Scientist: I want to start from Trp74 on the target, a big exposed ring beside His73 and Gly75. What is the protein, and what meets that ring?

Colleague: The target is a DUF4248 domain-containing protein from Bacteroides pyogenes. In the starting antibody model, light-chain Tyr30 in CDR-L1 and Tyr92 in CDR-L3 both pack against Trp74. The heavy chain lies over a helical stretch around target Ala44, Ala48 and Ala52. All of this is computed: the structures are models, and whether a change helps, hurts or leaves binding alone is also a calculation, not a measurement.

Scientist: Here are the sequences, with each chain numbered sequentially from its first residue.
Target: MKTLTTYEINGFKPFSELAKEYFPNYATTSASAKRMRKDIQKNAVLRAELEAAHYTMQTTMLSPEMQRIIYKHWGMPKMRLALT
Starting antibody, heavy and light variable domains: VH: DVQLQESGPSLVKPSQTLSLTCSVTGDSISNGLWSWIRKFPGNRLEYMGFVSYGGTINYNPSLKSRISITRDTSKNQYYLDLNSVTTEDTATYYCANNAWQYWGQGTLVTVSA VL: DIVLTQSPATLSVTPGNSVSLSCRASQSVYNAVHWYQQKSHESPRLLIKYFSMQDSGIPSRFSGSGSGTDFTLSINSVETEDFGMYFCQQNYGSHMTFGGGTKLEIK

Predicted structure:
Amino acid sequence: MKTLTTYEINGFKPFSELAKEYFPNYATTSASAKRMRKDIQKNAVLRAELEAAHYTMQTTMLSPEMQRIIYKHWGMPKMRLALT
Amino acid sequence: DVQLQESGPSLVKPSQTLSLTCSVTGDSISNGLWSWIRKFPGNRLEYMGFVSYGGTINYNPSLKSRISITRDTSKNQYYLDLNSVTTEDTATYYCANNAWQYWGQGTLVTVSA
Amino acid sequence: DIVLTQSPATLSVTPGNSVSLSCRASQSVYNAVHWYQQKSHESPRLLIKYFSMQDSGIPSRFSGSGSGTDFTLSINSVETEDFGMYFCQQNYGSHMTFGGGTKLEIK
Repeated sequence: MKTLTTYEINGFKPFSELAKEYFPNYATTSASAKRMRKDIQKNAVLRAELEAAHYTMQTTMLSPEMQRIIYKHWGMPKMRLALT
Repeated sequence: DVQLQESGPSLVKPSQTLSLTCSVTGDSISNGLWSWIRKFPGNRLEYMGFVSYGGTINYNPSLKSRISITRDTSKNQYYLDLNSVTTEDTATYYCANNAWQYWGQGTLVTVSA
Repeated sequence: DIVLTQSPATLSVTPGNSVSLSCRASQSVYNAVHWYQQKSHESPRLLIKYFSMQDSGIPSRFSGSGSGTDFTLSINSVETEDFGMYFCQQNYGSHMTFGGGTKLEIK
């Protein structure tokens, strides 16, 4: 069933790119990435699911599975960008 | 089909340790998230903690000083130990997996002198 | 702790009518809200996961909606087997929490 979102998963995606999409209000992409890692660390269930998909604090490229897990928990990033 | 079953004593004296076992069939506890939840008289549910793939542990901070969750993958069981119980720990205790799609039947544990 | 406030505490309804149950989070939990039904002497039953996704085998009369901090479970045309307790639960925070529940009872 097609959702109302237009966001797709096309192979691996840089962590920092997704972080900027979720957290665009920071001065640098690095600051957005730091915020995203902190939010993942705080979320016990999300972190456990990502770790099962082989995510670590050193992960710079998100697999399709990691992306799907994040979208399940947080929703699609375009919804947050549209609110800014 | 995944099935979970709680077992352990139904009566525990104050200051003792409440120890429960969750036996799992139909799936391996080496994968996923395996939780303990309890329901107090008056229908209030409380998350207690989980153990996950790779041994990651999470505890409700309100219980952190008293709770231990462990597992034995060879028996496909995981365990709850709650130390220094009081009558306020009287509840029905449930084990549950993953996104809590499968729950045990629950076991009533009464803490009474 | 992320506090989930459910309202009303008790909801009386005649079978055939539709109802909505509210769950408010003390901060944004994004999509990470789930709904459970618990009848007397039974274990909780997952109805809705990630605010709007029905679990497998759940009747279509149950639906979820909301965003961020405000979430709703809707039951279209309540049936007699639907009476019981309903809980929301979040798994966004550092540990999971439940709402206080809504009792759905026959009017």
That antibody is our first template. Can I order heavy-chain p.Tyr53Pro with light-chain p.Ser94Asn without worrying about losing binding?

Colleague: No, binding is predicted to drop. Tyr53, in CDR-H2, packs on target Ala52, and Pro53 still does. Ser94, in CDR-L3, pairs backbone to backbone with target Lys42, and Asn94 keeps that bond. The contacts therefore don't explain the loss. The template stays as it was.

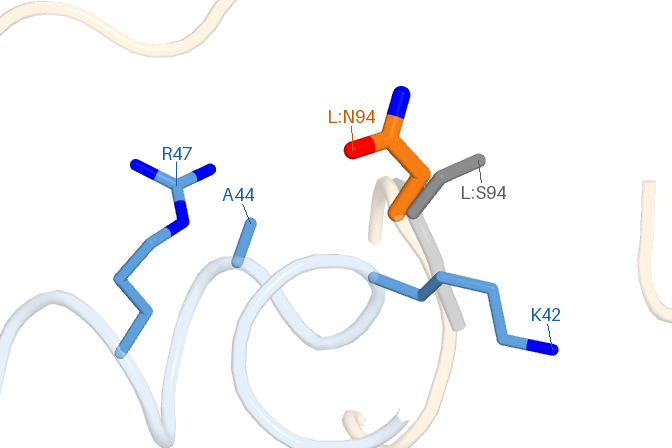
Light-chain p.Ser94Asn near target Lys42, Ala44 and Arg47, with the old side chain gray, the new one orange and the target's residues blue. Each close-up shows one of several predicted models, with close polar atoms joined by dashes; the text goes by what most predictions agree on, which may be fewer bonds.

Scientist: Will the target be bound less tightly after heavy-chain p.Ser52Glu and light-chain p.Tyr30Gln?

Colleague: Yes, much less tightly, by prediction. Ser52 in CDR-H2 only grazes target Ala48, while Tyr30 lies on Trp74. With both substitutions the model settles on no reliable pose, so the new contacts are unknown. A likely factor is that glutamine has no aromatic ring to offer Trp74. The template is unchanged.

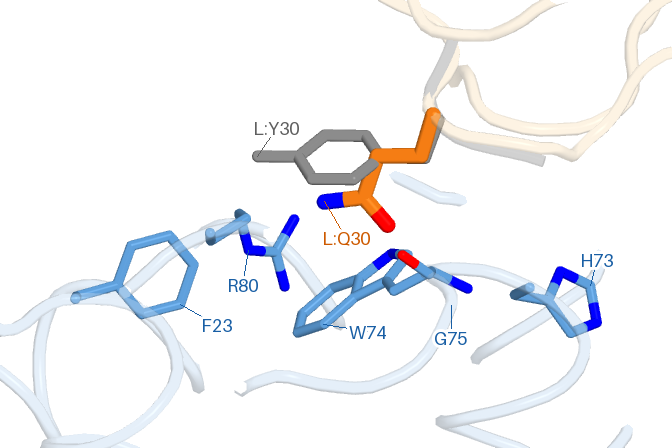
Light-chain p.Tyr30Gln, laid onto the earlier design's pose, near target Phe23, His73, Trp74, Gly75 and Arg80.

Scientist: If heavy-chain p.Ser52Thr and p.Thr56Leu went into the binder, would the complex be more or less stable?

Colleague: Less stable, according to the prediction. Thr52 touches Ala48 as lightly as Ser52 did. Thr56, also in CDR-H2, brushes target Glu51, whereas Leu56 packs on Ala48. The side chain of heavy-chain Tyr53 even gains a hydrogen bond to the backbone of Glu51. On contacts alone this looks like an improvement, so the result goes unexplained. We keep the template.

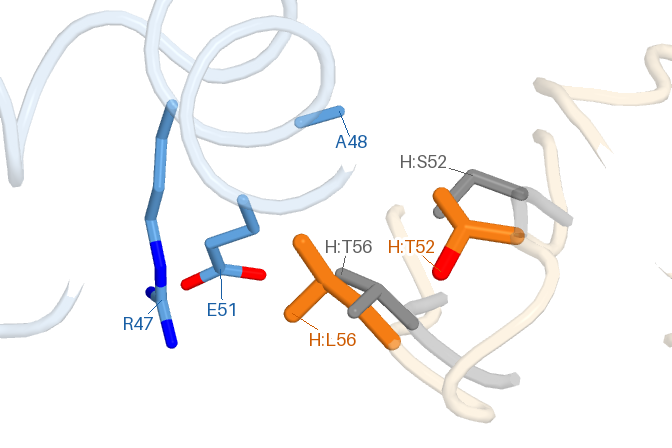
Heavy-chain p.Ser52Thr and p.Thr56Leu near target Arg47, Ala48 and Glu51.

Scientist: Could light-chain p.Tyr50Gly plus p.Ser94Pro give the binder a tighter hold on the target?

Colleague: No, a far looser hold is expected. Tyr50, in CDR-L2, packs on target Lys72 and His73 and hydrogen-bonds to His73. Ser94 contributes its backbone bond to Lys42. The variant has no dependable pose. Glycine has no side chain to replace the tyrosine's contacts, which probably matters, though proline 94 may share the blame. The template stands.

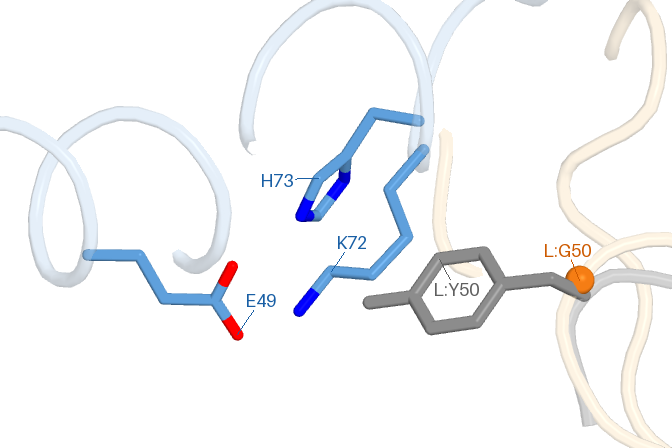
Light-chain p.Tyr50Gly, laid onto the earlier design's pose, near target Glu49, Lys72 and His73.

Scientist: Can I order heavy-chain p.Leu33Glu with light-chain p.Asn91Glu and not worry about losing binding?

Colleague: No, a large drop is predicted. Leu33 in CDR-H1 packs on target Ala48, and Asn91 in CDR-L3 packs on Val45. Again no trustworthy pose emerges. Both substitutions put a negative charge against a nonpolar target residue, which plausibly costs binding. Neither is carried forward.

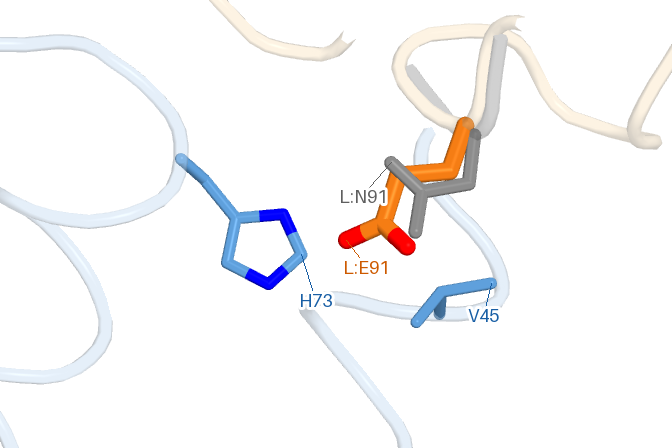
Light-chain p.Asn91Glu, laid onto the earlier design's pose, near target Val45 and His73.

Scientist: Will the target be held less tightly after light-chain p.Tyr92Trp and p.Gly93Tyr?

Colleague: Yes, far less tightly in the prediction. In CDR-L3, Tyr92 packs on Trp74 and its backbone hydrogen-bonds to target Asn43, while Gly93 pairs backbone to backbone with Ala44. The altered loop gets no confident placement. The added bulk, especially at the glycine, may not fit so close to the target. The template remains.

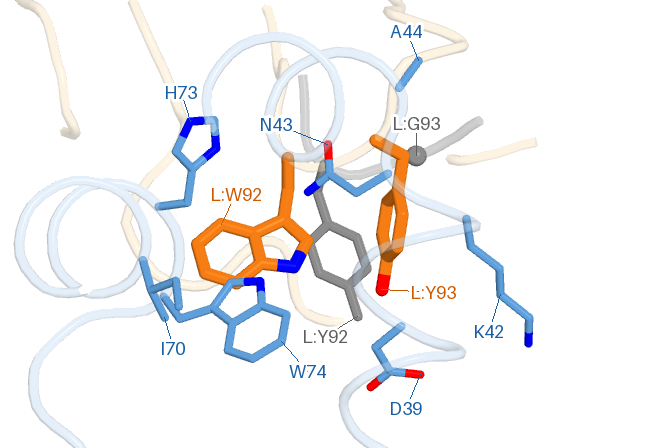
Light-chain p.Tyr92Trp and p.Gly93Tyr, laid onto the earlier design's pose, near target Asp39, Lys42, Asn43, Ala44, Ile70, His73 and Trp74.

Scientist: With heavy-chain p.Phe50Ser and light-chain p.Tyr92Ala, is the complex more or less stable?

Colleague: Less stable, as modelled. Phe50, in CDR-H2, packs on Ala44 and Ala48, but Ser50 makes no steady contact. Ala92 merely grazes Asn43. Light-chain Gly93 and Ser94 also lose their backbone bonds to Ala44 and Lys42. New hydrogen bonds from light-chain Tyr50 to Glu49 and from the Asn91 backbone to Asn43 don't make up for it. Losing two aromatic rings is the likely reason. No change to the template.

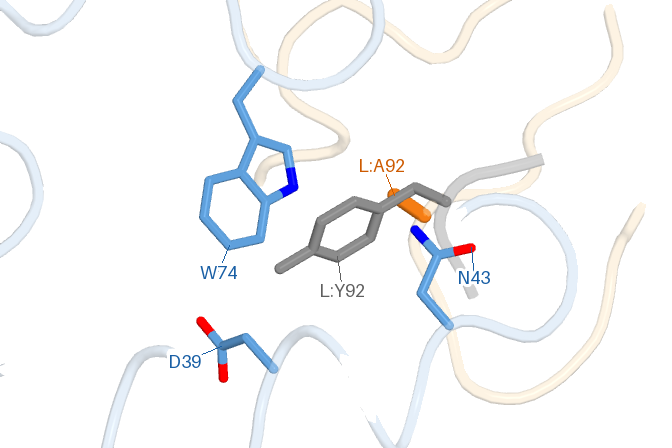
Light-chain p.Tyr92Ala near target Asp39, Asn43 and Trp74.

Scientist: Could heavy-chain p.Leu33Val and light-chain p.Gly93Asp tighten the hold?

Colleague: No, the hold is predicted to be much looser. Leu33 packs on Ala48, and Gly93 has its backbone pairing with Ala44. The variant yields no reliable pose. Valine is only slightly smaller than leucine, so the side chain and charge added at 93 look the likelier problem, but the trial can't separate them. The template holds.

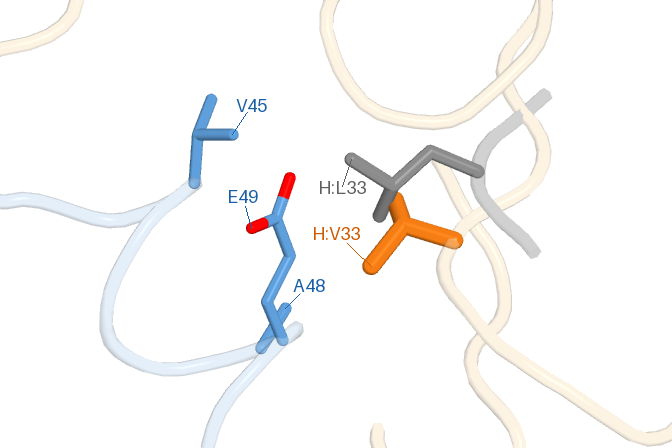
Heavy-chain p.Leu33Val near target Val45, Ala48 and Glu49.

Scientist: Can I order heavy-chain p.Phe50Leu with light-chain p.Gly93Ala safely?

Colleague: No, binding likely drops a long way. Phe50 covers Ala44 and Ala48, and Gly93 pairs with the Ala44 backbone. The pose is lost to confidence once more. Leucine stays greasy but gives up the ring, and alanine adds a small side chain where there was none; either could contribute. We stay with the template.

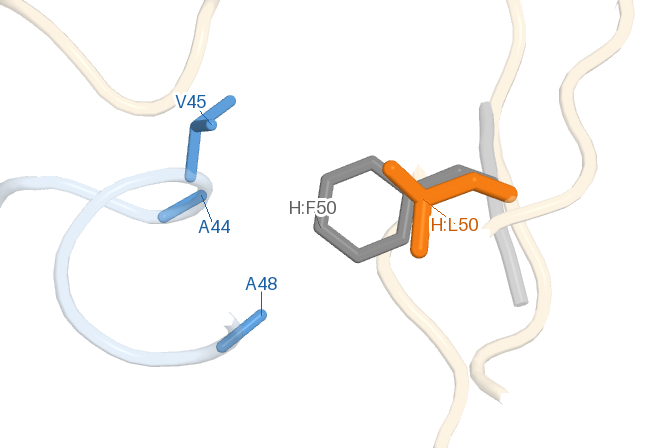
Heavy-chain p.Phe50Leu, laid onto the earlier design's pose, near target Ala44, Val45 and Ala48.

Scientist: Will the target be bound less tightly after heavy-chain p.Ala99Gln and light-chain p.Tyr30Arg?

Colleague: No, more tightly, by prediction. Ala99, in CDR-H3, has no steady contact, while Gln99 lightly touches target Glu49 and Lys72. Arg30 still packs on Trp74, as Tyr30 did, and light-chain Asn31 now packs there too. Arginine's long side chain can probably cover the ring much as tyrosine does. Both substitutions enter the template, without showing which one helps.

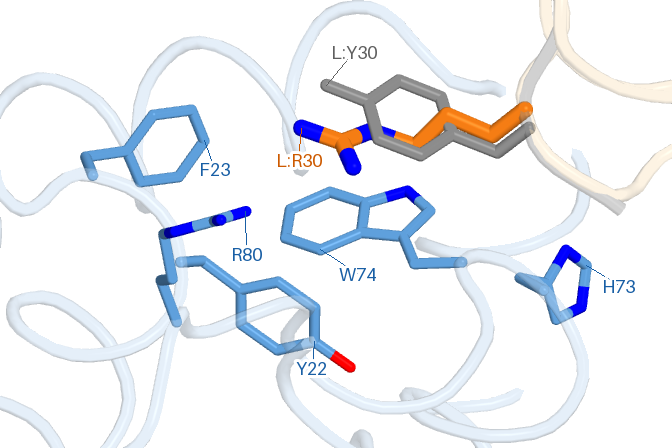
Light-chain p.Tyr30Arg near target Tyr22, Phe23, His73, Trp74 and Arg80.

Scientist: If light-chain p.Asn91Phe and p.Tyr92Asn join them, is the complex more or less stable?

Colleague: More stable, the prediction says. Asn91 packs on Val45; Phe91 packs on Val45 and His73. Asn92 gives up Tyr92's packing on Trp74 but keeps the backbone bond to Asn43 and adds another hydrogen bond to that residue. Elsewhere, heavy-chain Trp100 now packs on Val45, and light-chain Arg30 forms a salt bridge with Asp39, despite sitting near the like-charged Arg35. Asn31's packing on Trp74 and Tyr50's hydrogen bond to His73 disappear. A larger aromatic surface at 91 plausibly helps. Both substitutions join the template.

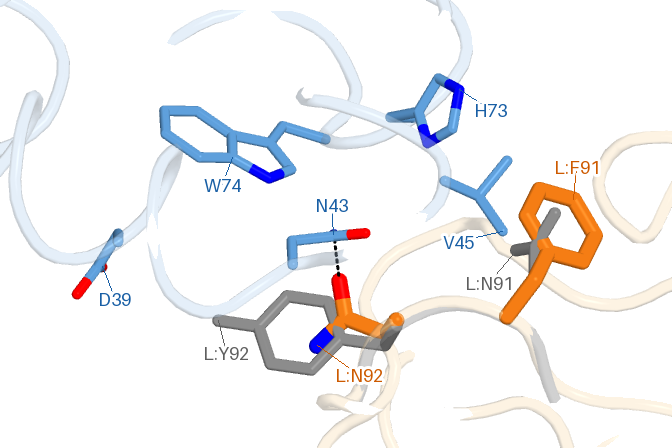
Light-chain p.Asn91Phe and p.Tyr92Asn near target Asp39, Asn43, Val45, His73 and Trp74.

Scientist: Could light-chain p.Phe51Ser and p.Asn92Leu give a tighter hold still?

Colleague: No, a much looser one is expected. Phe51, in CDR-L2, has no steady target contact, whereas Asn92 has its two hydrogen bonds to Asn43. The variant finds no confident pose. Leucine's side chain can't hydrogen-bond, which probably hurts opposite Asn43, though the serine may matter too. The template keeps Phe51 and Asn92.

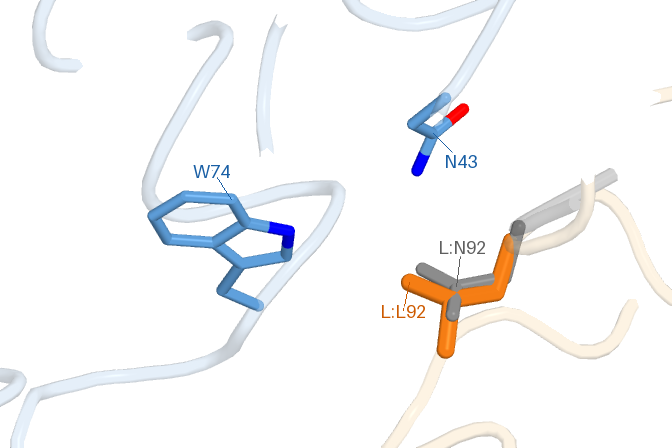
Light-chain p.Asn92Leu near target Asn43 and Trp74.

Scientist: Can I order heavy-chain p.Ser52Trp with light-chain p.Asn31Arg without risking binding?

Colleague: No, a large loss is predicted, even though contacts increase. Trp52 packs on Ala48 and Ala52, where Ser52 only grazed Ala48. Arg31 keeps Asn31's backbone pairing with His73, adds a side-chain hydrogen bond to the Lys72 backbone, and packs on His73, Trp74 and Gly75. The one recorded loss is heavy-chain Phe50's packing on Ala48. Perhaps the bulk is poorly accommodated, but the contacts don't settle it. The template stays.

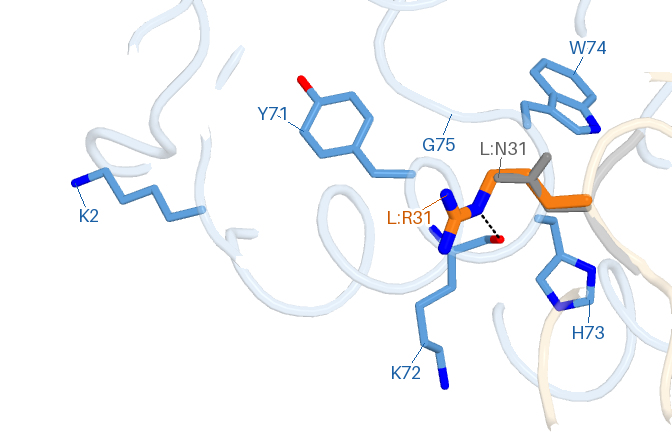
Light-chain p.Asn31Arg near target Lys2, Tyr71, Lys72, His73, Trp74 and Gly75.

Scientist: Will the target be bound less tightly after light-chain p.Arg30Ile and p.Phe91Gln?

Colleague: Yes, far less tightly, as computed. Ile30 still packs on Trp74 but loses the salt bridge to Asp39. Gln91 keeps Val45 and gains a backbone bond to Asn43, but drops His73. Also gone are heavy-chain Trp100's packing on Val45 and the backbone bonds of light-chain Asn31 to His73 and Asn92 to Asn43. An uncharged isoleucine can't pair with Asp39, a probable part of the cost. Neither substitution is kept.

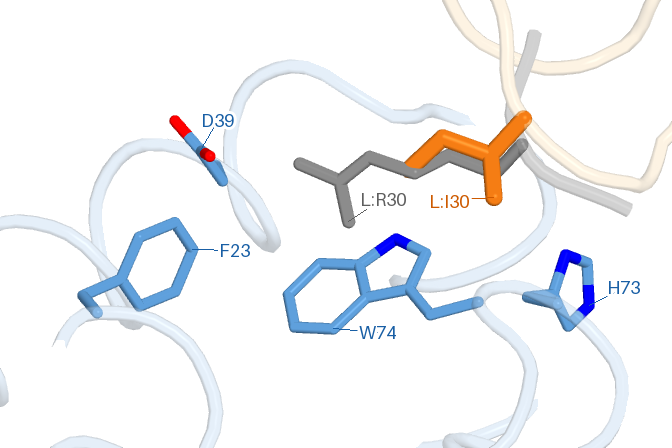
Light-chain p.Arg30Ile near target Phe23, Asp39, His73 and Trp74.

Scientist: With heavy-chain p.Asn58Arg and p.Gln99Val, is the complex more or less stable?

Colleague: Much less stable, by prediction. Asn58, in CDR-H2, lightly touches Ala44 in the template; Arg58 has no steady contact. Val99 grazes Glu49, just as Gln99 does. Heavy-chain Phe50 loses Ala48 and Tyr53 loses Ala52, while light-chain Tyr50 gains a hydrogen bond to Glu49. Arginine's size may disturb the heavy chain's packing. The template is untouched.

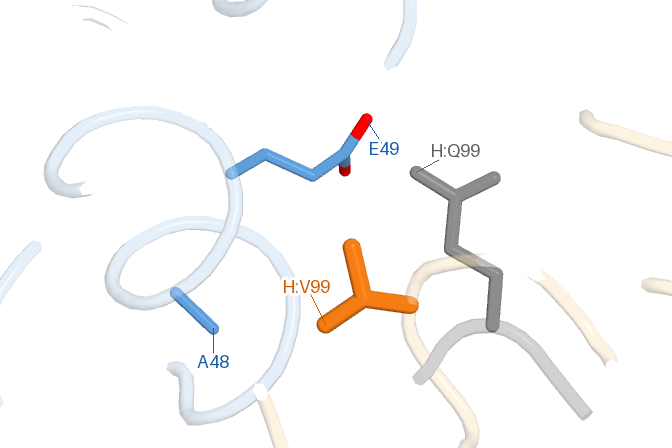
Heavy-chain p.Gln99Val near target Ala48 and Glu49, with the old binder laid onto the new pose.

Scientist: Could heavy-chain p.Asn58Tyr and light-chain p.Tyr50Gly give a tighter hold?

Colleague: No, a far looser hold is predicted. Asn58 has only its light touch on Ala44, but Tyr50 packs on Lys72 and His73. No reliable pose results. As in the earlier trial with this glycine, the missing side chain is a reasonable suspect, again with a second substitution present. The template remains.

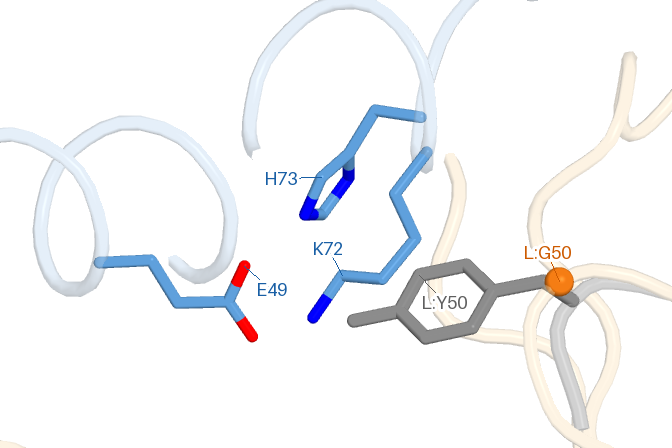
Light-chain p.Tyr50Gly near target Glu49, Lys72 and His73.

Scientist: Can I order light-chain p.Arg30Tyr, back to the starting residue, with p.Gly93Asn?

Colleague: Not safely: binding is predicted to fall sharply. Tyr30 packs on Trp74 but loses the salt bridge to Asp39. Asn93 only brushes Lys42, Asn43 and Ala44, without Gly93's backbone bond to Ala44. Heavy-chain Asn58 packing on Ala44 doesn't compensate. The lost charge pairing likely contributes, alongside the change at 93. Neither is adopted.

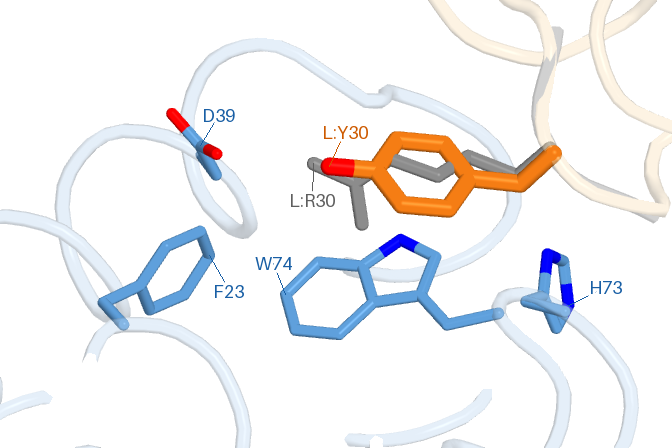
Light-chain p.Arg30Tyr near target Phe23, Asp39, His73 and Trp74.

Scientist: So which design stands at the end?

Colleague: The template with heavy-chain Gln99 and light-chain Arg30, Phe91 and Asn92. It is predicted to bind far better than the start, with moderate confidence in its modelled interface.
Final antibody, heavy and light variable domains: VH: DVQLQESGPSLVKPSQTLSLTCSVTGDSISNGLWSWIRKFPGNRLEYMGFVSYGGTINYNPSLKSRISITRDTSKNQYYLDLNSVTTEDTATYYCANNQWQYWGQGTLVTVSA VL: DIVLTQSPATLSVTPGNSVSLSCRASQSVRNAVHWYQQKSHESPRLLIKYFSMQDSGIPSRFSGSGSGTDFTLSINSVETEDFGMYFCQQFNGSHMTFGGGTKLEIK

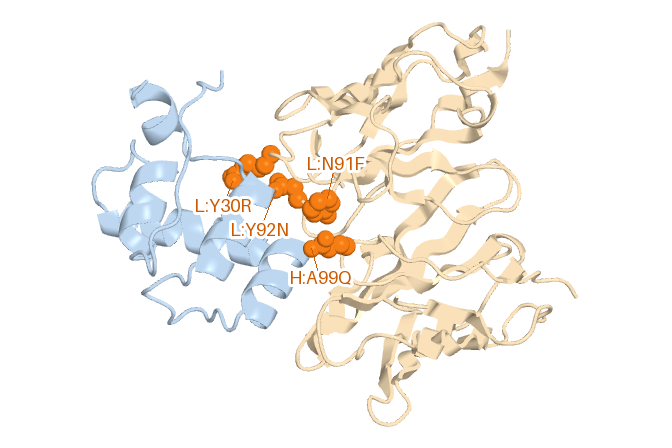
The whole final complex, with the target pale blue, the binder pale orange, and the side chains that differ from the start as orange spheres.

Scientist: What does this target want from a binder?

Colleague: Every trial paired two substitutions, so these are leanings, not proofs. On the light chain, the predictions favor Arg30, which can both cover Trp74 and pair with Asp39; an aromatic Phe91 against Val45 and His73; and a hydrogen-bonding Asn92 facing Asn43. They also favor keeping Tyr50 beside Lys72 and His73, and Gly93 against Ala44: all five replacements tried at 93, from alanine to tyrosine, came with large predicted losses.

Scientist: And the heavy chain?

Colleague: There they favor greasy side chains over the alanine-lined helix, with Phe50 on Ala44 and Ala48, Tyr53 on Ala52, and Trp100 on Val45. Things to avoid are acidic groups against Ala48 or Val45, and changes at heavy-chain 52 or 58, where nothing tried did better. Extra contacts alone are no guide, since some variants gained them and still ranked lower.